The starting design is an antibody Fv that sits across helices and adjoining loops of an orphan protein from Shewanellaceae, or possibly one domain of it. All structures and outcomes here are computed, and none is a laboratory measurement.

Target sequence: MRLPFYAALITIAISLLAGNATAHQQKEAYTSIVFNQRSGMLEIQHRFYLHDAEHAAQRVIDKNADLIGDPVSREAFAYYAISTFSMQNKQQQPLTLSYVGTELQGKYLWVYQETPISVDMEGFYLKMTALQELWSEQTNHINVERNKRVTSVRLHITDAWQYIGVPKTSE

Starting design: VH: EVQLLESGGGLVQPGGSLRLSCAASGFPFGYFRMSWVRQAPGKGLEWVSAITLIRGKTYYADSVKGRFTISRDNSKNTLYLQMNSLRDEDTAVYYCAKPPGNGADGDDLDWGQGTLVTVSS VL: DIQMTQSPSSLSASVGDRVTITCQASQDISDYLNWYQQRPGKAPKLLIFEADQLATGVPSRFSGSGSGTDFTFTISSLQPEDIATYYCQQDKGNGDTFGQGTKLEIK

Structure prediction before any mutation:
């Protein structure tokens, strides 16, 4: 039952940071990274505009891709998308991210990953290049949320690995 | 940066066989449709074959169907073209191609440099 | 297979001229059309994809337009380095078929 929990967390986080973005202007995607202390997991939630995702899948994955009607097509896009997202710890060592699943919700396709929370997660190096190899204008927004505080970055095709700090709990 | 590096071309007699390889990097190779394109000396570009991810489907130009086999090894980021029963008209430079798109700079390539196959008695 | 008919097959123009090449598909290919440049002795290079999207690093004198079955490639002011053969390619169908090519010369 993890998907319902992920969907609820994503909706809150993304609404806070994407509220003024013209989300219907094409070539944007949103990734929310949320600390879930109940599960002990860092939850990673990618939101793609469904029309953009299907257009991309048809152009670069398979011309017959159907993200609405074909679960195999959704899984192909999901594996493509997670292959373009990477996280490293402060020592630049890769984090192992587990694929959880996908969800269609309205005009969006959600792709979910997770990894265990460790005690010294103070920041990450991130890379998110999904759809940028097709459209150079693609902007990938990243939000990191802990204890209702959010840190954000925007990644364009010219960006390399970007460091993002995790919001402090108390100091 | 995208790189596509073809190899395996050479001189072969009619009826012979060759296997072409294409080493790929700089993009999510295992999830992309990949293609072979050829150009005979002094001639135009001709699409040869493609392979897609979903259900592993393969497609061939009529001129090569039954003689050529496209395949991929995603663990090695490598595309292959097995060419059997070669004919004089198969003489061409063979290119490995990914789907067109924009890279971060103008040096990214959608095609490799090509490898020459010469079929001659 | 979708057939691509490219016109003209050869073209001679002066530096500074506006050059136009057309490509017609045998069926509706939406915007799934690409334009390539091949200079003598070189591998082909992508100029335009999705009918009108200029590839990164390609000069702005190059442009493309059209959708459906009729497509146009334009060089707004011909330069000496534009001597090449130009190809359209559809990538809608199962095969990625090319037009016959247009050989462009400076006169």
């Amino acid at each position: 039952m993890r998907l319902p929990f992920y969907a609820a967390l994503i909706t809150i986080a993304i609404s806070l940071l994407a509220g003024n973005a013209t989300a219907h202007q094409q070539k944007e995607a949103y990734t929310s990274i949320v600390f879930n202390q109940r599960s002990g997991m860092l939850e990673i939630q990618h939101r793609f505009y469904l029309h953009d995702a299907e257009h991309a899948a048809q152009r670069v994955i398979d011309k017959n891709a159907d993200l609405i009607g074909d679960p195999v097509s959704r899984e192909a896009f999901a594996y493509y998308a997670i292959s373009t997202f990477s996280m490293q710890n402060k020592q630049q060592q890769p984090l192992t991210l587990s694929y959880v699943g996908t969800e269609l919700q309205g005009k969006y396709l959600w792709v979910y990953q997770e990894t265990p929370i460790s005690v010294d997660m103070e920041g990450f190096y991130l890379k998110m290049t999904a759809l940028q190899e097709l459209w150079s204008e693609q902007t990938n927004h990243i939000n990191v949320e802990r204890n209702k505080r959010v840190t954000s970055v925007r990644l364009h095709i010219t960006d390399a690995w970007q460091y993002i700090g995790v919001p402090k709990t108390s100091e | 940066e995208v790189q596509l590096l073809e190899s395996g071309g050479g001189l072969v007699q009619p009826g012979g066989s060759l296997r072409l390889s294409c080493a790929a990097s700089g993009f999510p190779f295992g999830y992309f449709r990949m293609s072979w394109v050829r150009q005979a000396p002094g001639k135009g570009l001709e699409w040869v074959s493609a392979i897609t991810l979903i259900r592993g489907k393969t497609y061939y130009a009529d001129s090569v169907k039954g003689r050529f086999t496209i395949s991929r090894d995603n663990s090695k980021n490598t595309l292959y073209l097995q060419m059997n029963s070669l004919r004089d008209e198969d003489t061409a430079v063979y290119y490995c191609a990914k789907p067109p798109g924009n890279g971060a700079d103008g040096d990214d390539l959608d095609w490799g440099q090509g490898t020459l196959v010469t079929v001659s008695s | 297979d979708i057939q691509m008919t490219q016109s003209p097959s050869s073209l001679s123009a002066s530096v500074g001229d506006r050059v136009t090449i057309t490509c017609q598909a045998s069926q509706d290919i939406s915007d799934y059309l690409n334009w390539y440049q091949q200079r003598p002795g070189k591998a082909p290079k992508l100029l335009i994809f999705e009918a009108d999207q200029l590839a990164t690093g390609v000069p702005s004198r190059f442009s493309g337009s059209g959708s459906g079955t009729d497509f146009t490639f334009t060089i707004s002011s011909l330069q000496p380095e534009d001597i090449a053969t130009y190809y359209c390619q559809q990538d809608k169908g199962n095969g990625d078929t090319f037009g016959q090519g247009t050989k462009l010369e400076i006169k």

Numbering is sequential along each chain, with HC and LC marking the binder's heavy and light chains. HC P28, Y31 and F32 gather around target Y80. HC T52, L53 and I54 cover target I61, D62 and A76, while HC R55 forms a salt bridge with target D70. HC N102 pairs its backbone with target E133 and L134. The acidic LC E50, D91 and D96 meet target R59 and K63. This is the first baseline, the best design so far, on which the next is built.

Versus the baseline, a design with HC P28L, I54F and P100D and LC Q53F is predicted to bind far worse. It cannot be placed confidently, so its contacts are unknown. HC I54 originally nestles among target I61, D62, A65, S73 and A76, where a rigid ring may fit poorly, but any of the replacements could be responsible.

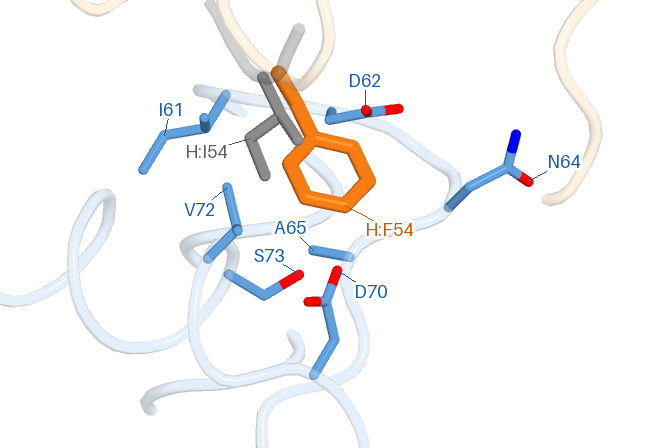
HC I54F is shown near target I61, D62, A65 and S73, with the old side chain gray, the new one orange and target residues blue. The close-ups each come from a single predicted structure, whose polar contacts are dashed; the description keeps to bonds found in a majority of the models.

The binder is altered by HC Y31F, R33K and P99Y and LC D96N. Its predicted grip is thereby greatly loosened, and again no reliable pose emerges. The replacements disturb packing positions at target Y80, V60 and K63 and remove the charge that LC D96 offers to target K63. Their effects cannot be separated.

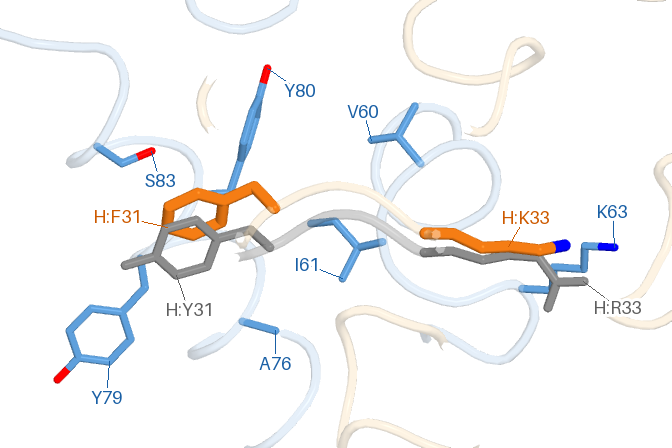
HC Y31F and R33K are shown near target V60, K63, Y79 and Y80, with the variant laid onto the earlier pose.

The HC Y31T replacement seems to help predicted binding, and this design becomes the baseline. Tyrosine lies against target Y79, Y80 and S83, whereas threonine keeps only Y79 and Y80. HC N102 also leaves target S136. The contacts do not explain the gain, although a compact side chain may sit more easily against this aromatic helix face.

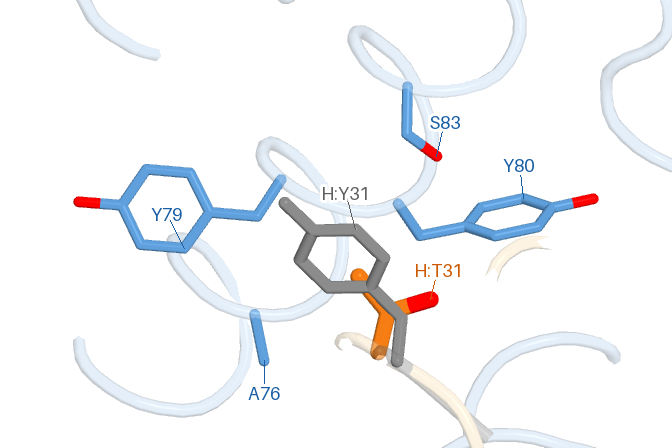
HC Y31T is shown beside target A76, Y79, Y80 and S83.

Against the target, HC A104W with LC G93E makes for an essentially unchanged binder in the prediction, so the baseline stays. Tryptophan reaches target T129, where alanine only grazes target I157. LC E93 loses the glycine's backbone hydrogen bond to target K63 and forms no salt bridge in return. The bridge to that lysine passes from LC D96 to LC D91.

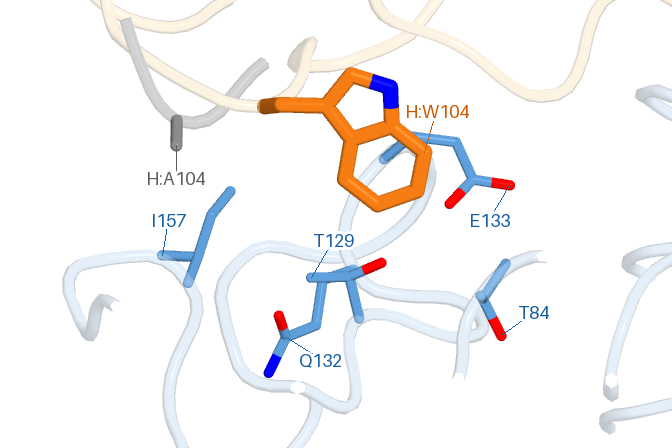
HC A104W is shown with target T129, Q132, E133 and I157.

Versus the baseline, HC T52R with G101Y is predicted to bind worse and is not kept. Arginine trades the threonine's hydrogen bond to target D62 for a salt bridge, but brings positive charge close to target K63, which may cancel the benefit. HC Y101 rests on target E133, which glycine hardly reaches. Meanwhile, HC P28 and L53 lose their packing on target Y80 and A76, respectively.

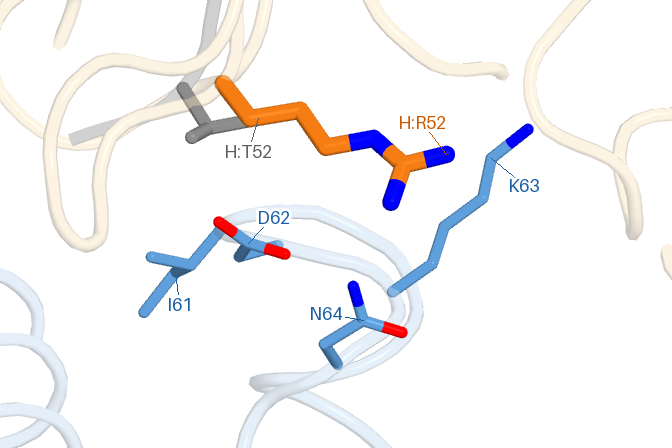
HC T52R is shown beside target I61, D62, K63 and N64.

The binder is altered by HC Y59R and G101P. Its modelled grip is thereby much weakened, and both are dropped. HC Y59 only brushes target N64, and the arginine finds no stable partner. Proline packs on target L134, but HC N102 loses its backbone hydrogen bond with target E133 and HC F32 leaves the same residue. Proline may restrict the loop unfavorably, though its effect is not isolated.

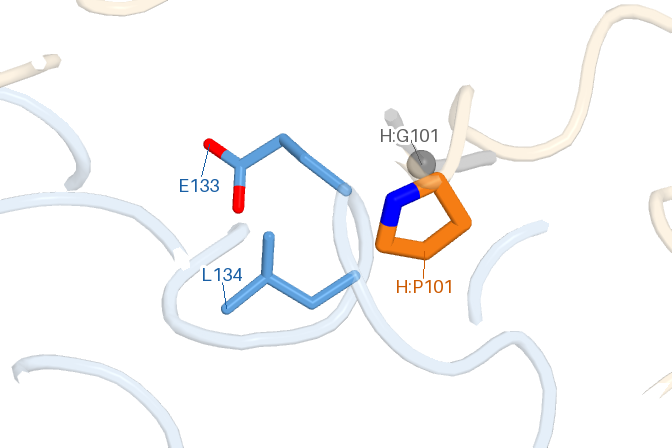
HC G101P is shown with target E133 and L134.

The HC Y59F and LC D96M replacements seem to do little to predicted binding, and the baseline stands. Neither new side chain holds a steady contact, and several LC contacts with target R59 shift. Methionine gives up the salt bridge to target K63, but LC D91 takes it over. The lysine apparently accepts either acidic partner.

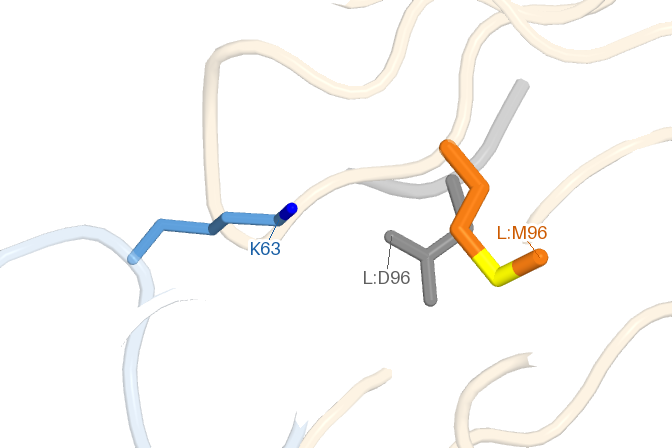
LC D96M is shown with target K63.

Against the target, HC F32M with LC G93N makes for a binder of about the same predicted strength, and neither is retained. Phenylalanine packs on target V60, Y80 and E133, which the flexible methionine only skims. LC N93 loses the backbone hydrogen bond to target K63, while LC D91 again replaces LC D96 as its salt-bridge partner. That exchange may offset the lighter packing.

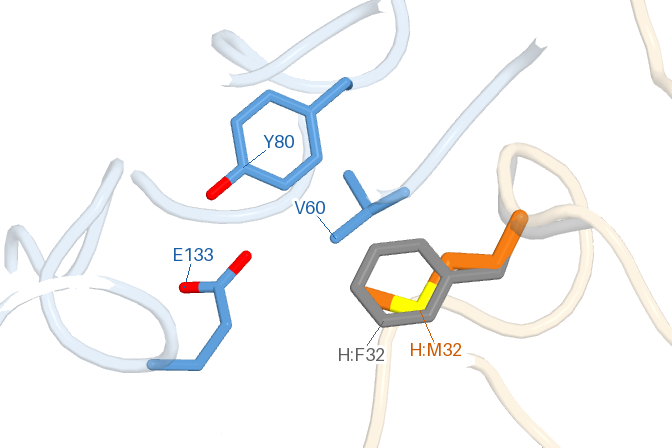
HC F32M is shown among target V60, Y80 and E133.

Versus the baseline, HC T52S with N102P is predicted to bind about equally well and is not adopted. Serine preserves the hydroxyl group and the hydrogen bond to target D62. Proline, which has no backbone NH, loses the asparagine's backbone bond with target E133 but packs along target E133, L134, W135 and S136. Broader packing plausibly compensates for the missing bond.

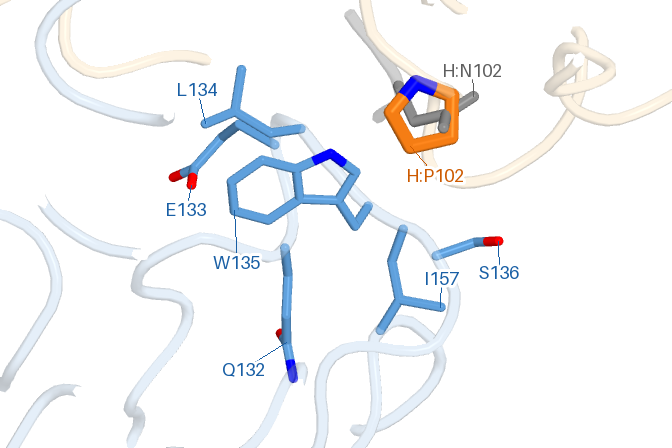
HC N102P is shown along target E133, L134, W135 and S136.

The binder is altered by HC F32Y and P100A. Its predicted grip is thereby tightened, and both enter the baseline. Tyrosine keeps the ring against target V60 and Y80 and adds a hydrogen bond to target E133. HC P100 only grazes target L134, whereas the backbones of HC A100 and G101 now bond to target R59, perhaps because the loop is freer. LC N94 gains bonds to target D62 and K63, while LC D31, Y32 and E50 lose contacts with target R59. The credit belongs to the pair.

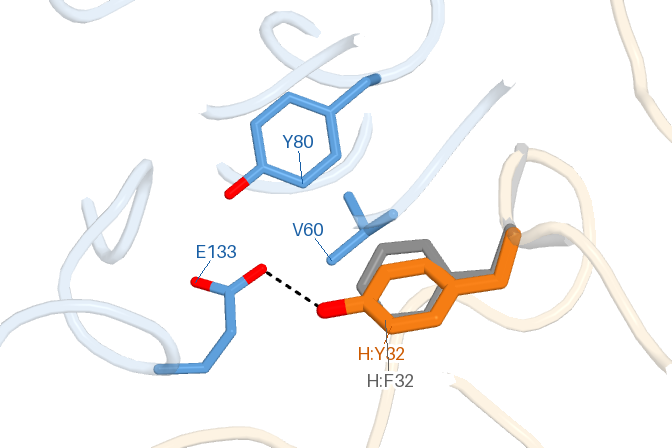
HC F32Y is shown among target V60, Y80 and E133.

The combination of HC R55K, P99V and G106E with LC G93Q seems to hurt predicted binding and is discarded. Lysine keeps the positive charge but loses both the salt bridge to target D70 and the packing on target V72. Valine extends the proline's contact with target V60 to target R59, yet the HC G101 backbone no longer bonds to that arginine. HC E106 and LC Q93 make little or no contact. The lost salt bridge is a plausible cause.

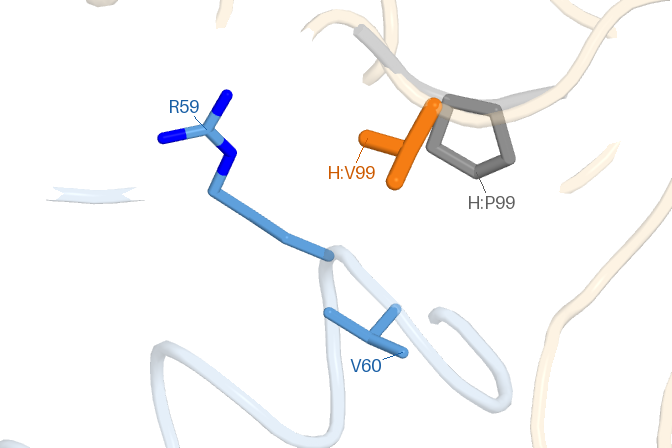
HC P99V is shown beside target R59 and V60.

Against the target, HC G101V and N102L with LC Y32N and G93S make for a better predicted binder, which becomes the baseline. Valine exchanges the backbone bond to target R59 for packing on target E133. Leucine loses a bond to target Q132, keeps the backbone pairing with E133 and spreads over target E133, W135, S136 and I157, a partly nonpolar surface that should suit it. LC N32 bonds to target K63, where tyrosine has no steady contact, while LC S93 remains peripheral. LC E50 and D91 also gain contacts with target R59. No single replacement can be credited.

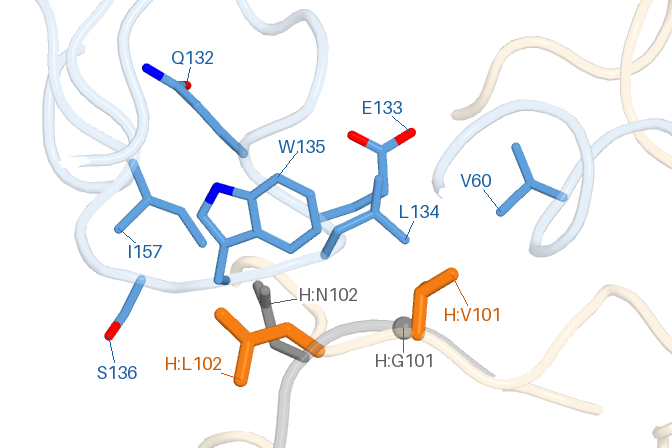
HC N102L and G101V are shown with target E133, L134, W135, S136 and I157.

Versus the baseline, HC R55K with P99Y is predicted to bind far worse and is set aside. Lysine again holds neither target D70 nor V72. Tyrosine leaves target V60 to reach target R59 and L134, while HC A100 loses its bond to R59 and HC P28 and Y32 come off target Y80. The large ring may displace its neighbors, compounding the loss of the arginine.

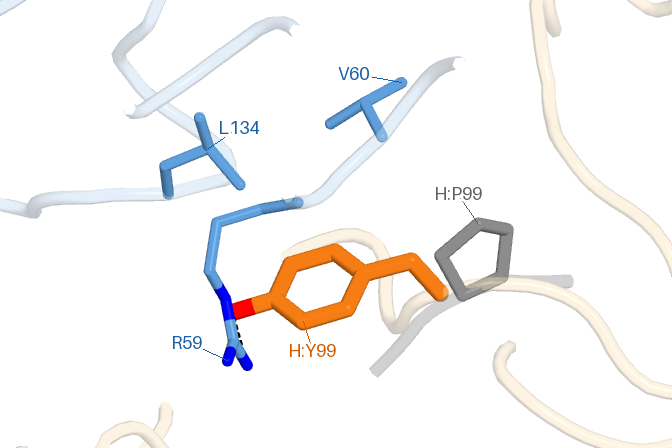
HC P99Y is shown with target R59, V60 and L134.

The binder is altered by HC R55W alone. Its computed grip is thereby greatly loosened, and the baseline keeps arginine. Tryptophan still packs on target V72 but cannot form the salt bridge to target D70, and no other contact changes. Together with the lysine designs, this suggests that the position needs arginine's reach and guanidinium group, with neither bulk nor charge alone sufficing.

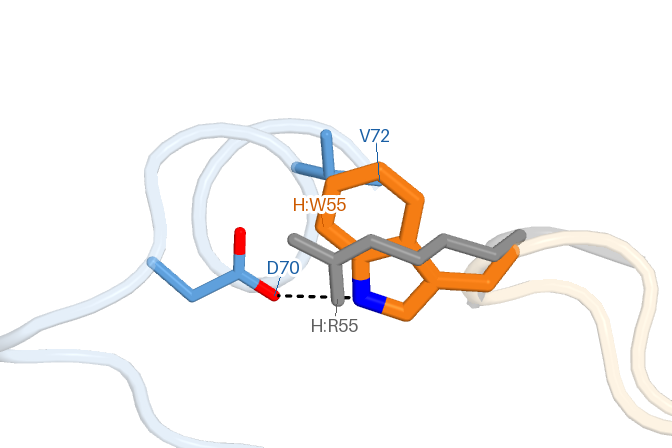
HC R55W is shown with target D70 and V72, with the old binder laid onto the new pose.

The HC G103L replacement seems to do next to nothing to predicted binding and is not carried forward. Glycine lightly touches target E133 and I157, whereas leucine makes no lasting contact. HC L102 leaves target I157 and LC D91 loses its bridge to target R59, both at little apparent cost.

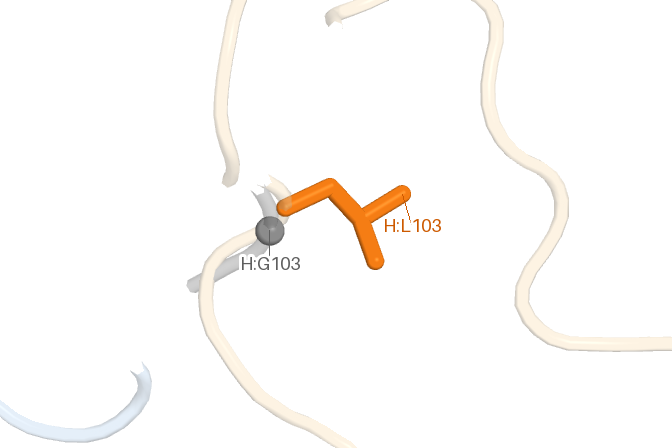
HC G103L is shown with no target residue close enough to be drawn.

Against the target, HC L53T with LC N32S makes for a binder predicted to be about as good, leaving the baseline in place. Threonine only grazes target A76, on which leucine packs, and serine loses the hydrogen bond to target K63. New packing by HC Y32 on target E133 and HC R33 on target I61 may make up the difference.

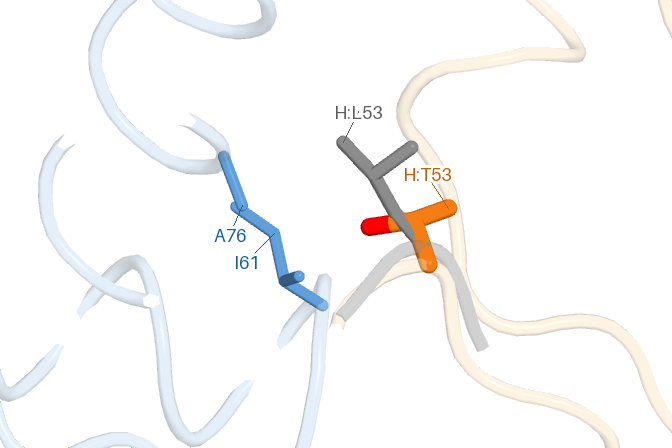
HC L53T is shown beside target I61 and A76.

Versus the baseline, a design with HC T31Y, T52S and I54S and LC G95P is predicted to bind far worse and is not kept. HC S54 retains only target D62, abandoning the isoleucine's packing on target I61, A65, S73 and A76. HC S52 loses the hydrogen bond to target D62, and LC P95, like glycine, has no steady contact. HC Y31 regains target S83 but reverses an earlier favorable replacement. That reversal and the vacated nonpolar patch probably both contribute.

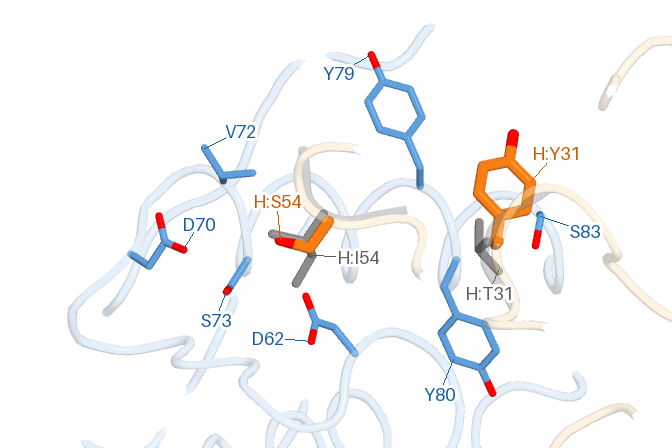
HC I54S and T31Y are shown with target D62, S73, Y79, Y80 and S83.

The best design overall carries HC Y31T, F32Y, P100A, G101V and N102L with LC Y32N and G93S. It is predicted to bind far better than the starting design, with a confidently modelled interface.

Final design: VH: EVQLLESGGGLVQPGGSLRLSCAASGFPFGTYRMSWVRQAPGKGLEWVSAITLIRGKTYYADSVKGRFTISRDNSKNTLYLQMNSLRDEDTAVYYCAKPAVLGADGDDLDWGQGTLVTVSS VL: DIQMTQSPSSLSASVGDRVTITCQASQDISDNLNWYQQRPGKAPKLLIFEADQLATGVPSRFSGSGSGTDFTFTISSLQPEDIATYYCQQDKSNGDTFGQGTKLEIK

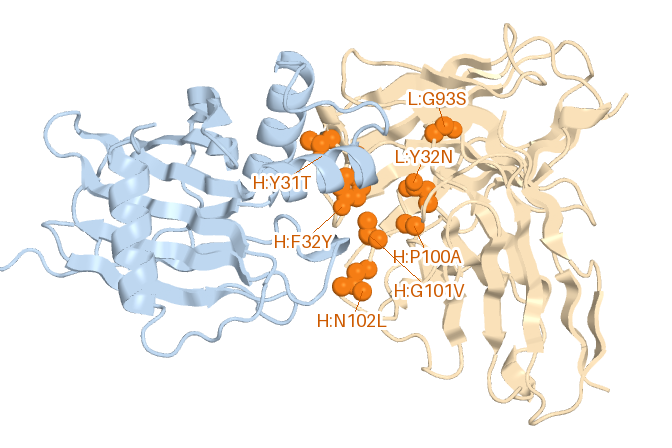
The final complex is shown with the target pale blue, the binder pale orange and the side chains that differ from the start as orange spheres.

The predictions favor arginine at HC 55 against target D70 and V72, and threonine over tyrosine at HC 31 against target Y79 and Y80. Each preference is supported by a single replacement. Evidence from combined replacements favors isoleucine at HC 54 for the patch around target I61 and A76, a small hydroxyl side chain at HC 52 for target D62, and tyrosine at HC 32 to cover target V60 and Y80 while bonding to E133. In the third HC loop, it favors P99 on target V60, A100 with its backbone available to target R59, and aliphatic V101 and L102 at the surface formed by target E133, W135, S136 and I157. Target R59 and K63 are best met in these models by the acidic LC E50 and D91, supported at K63 by the polar LC N32 and N94.

The predictions disfavor lysine or tryptophan at HC 55. With less certainty, they also argue against phenylalanine or serine at HC 54, arginine at HC 52, tyrosine or valine at HC 99, and proline or tyrosine at HC 101. Added bulk at HC 103 or 104 brings no predicted benefit.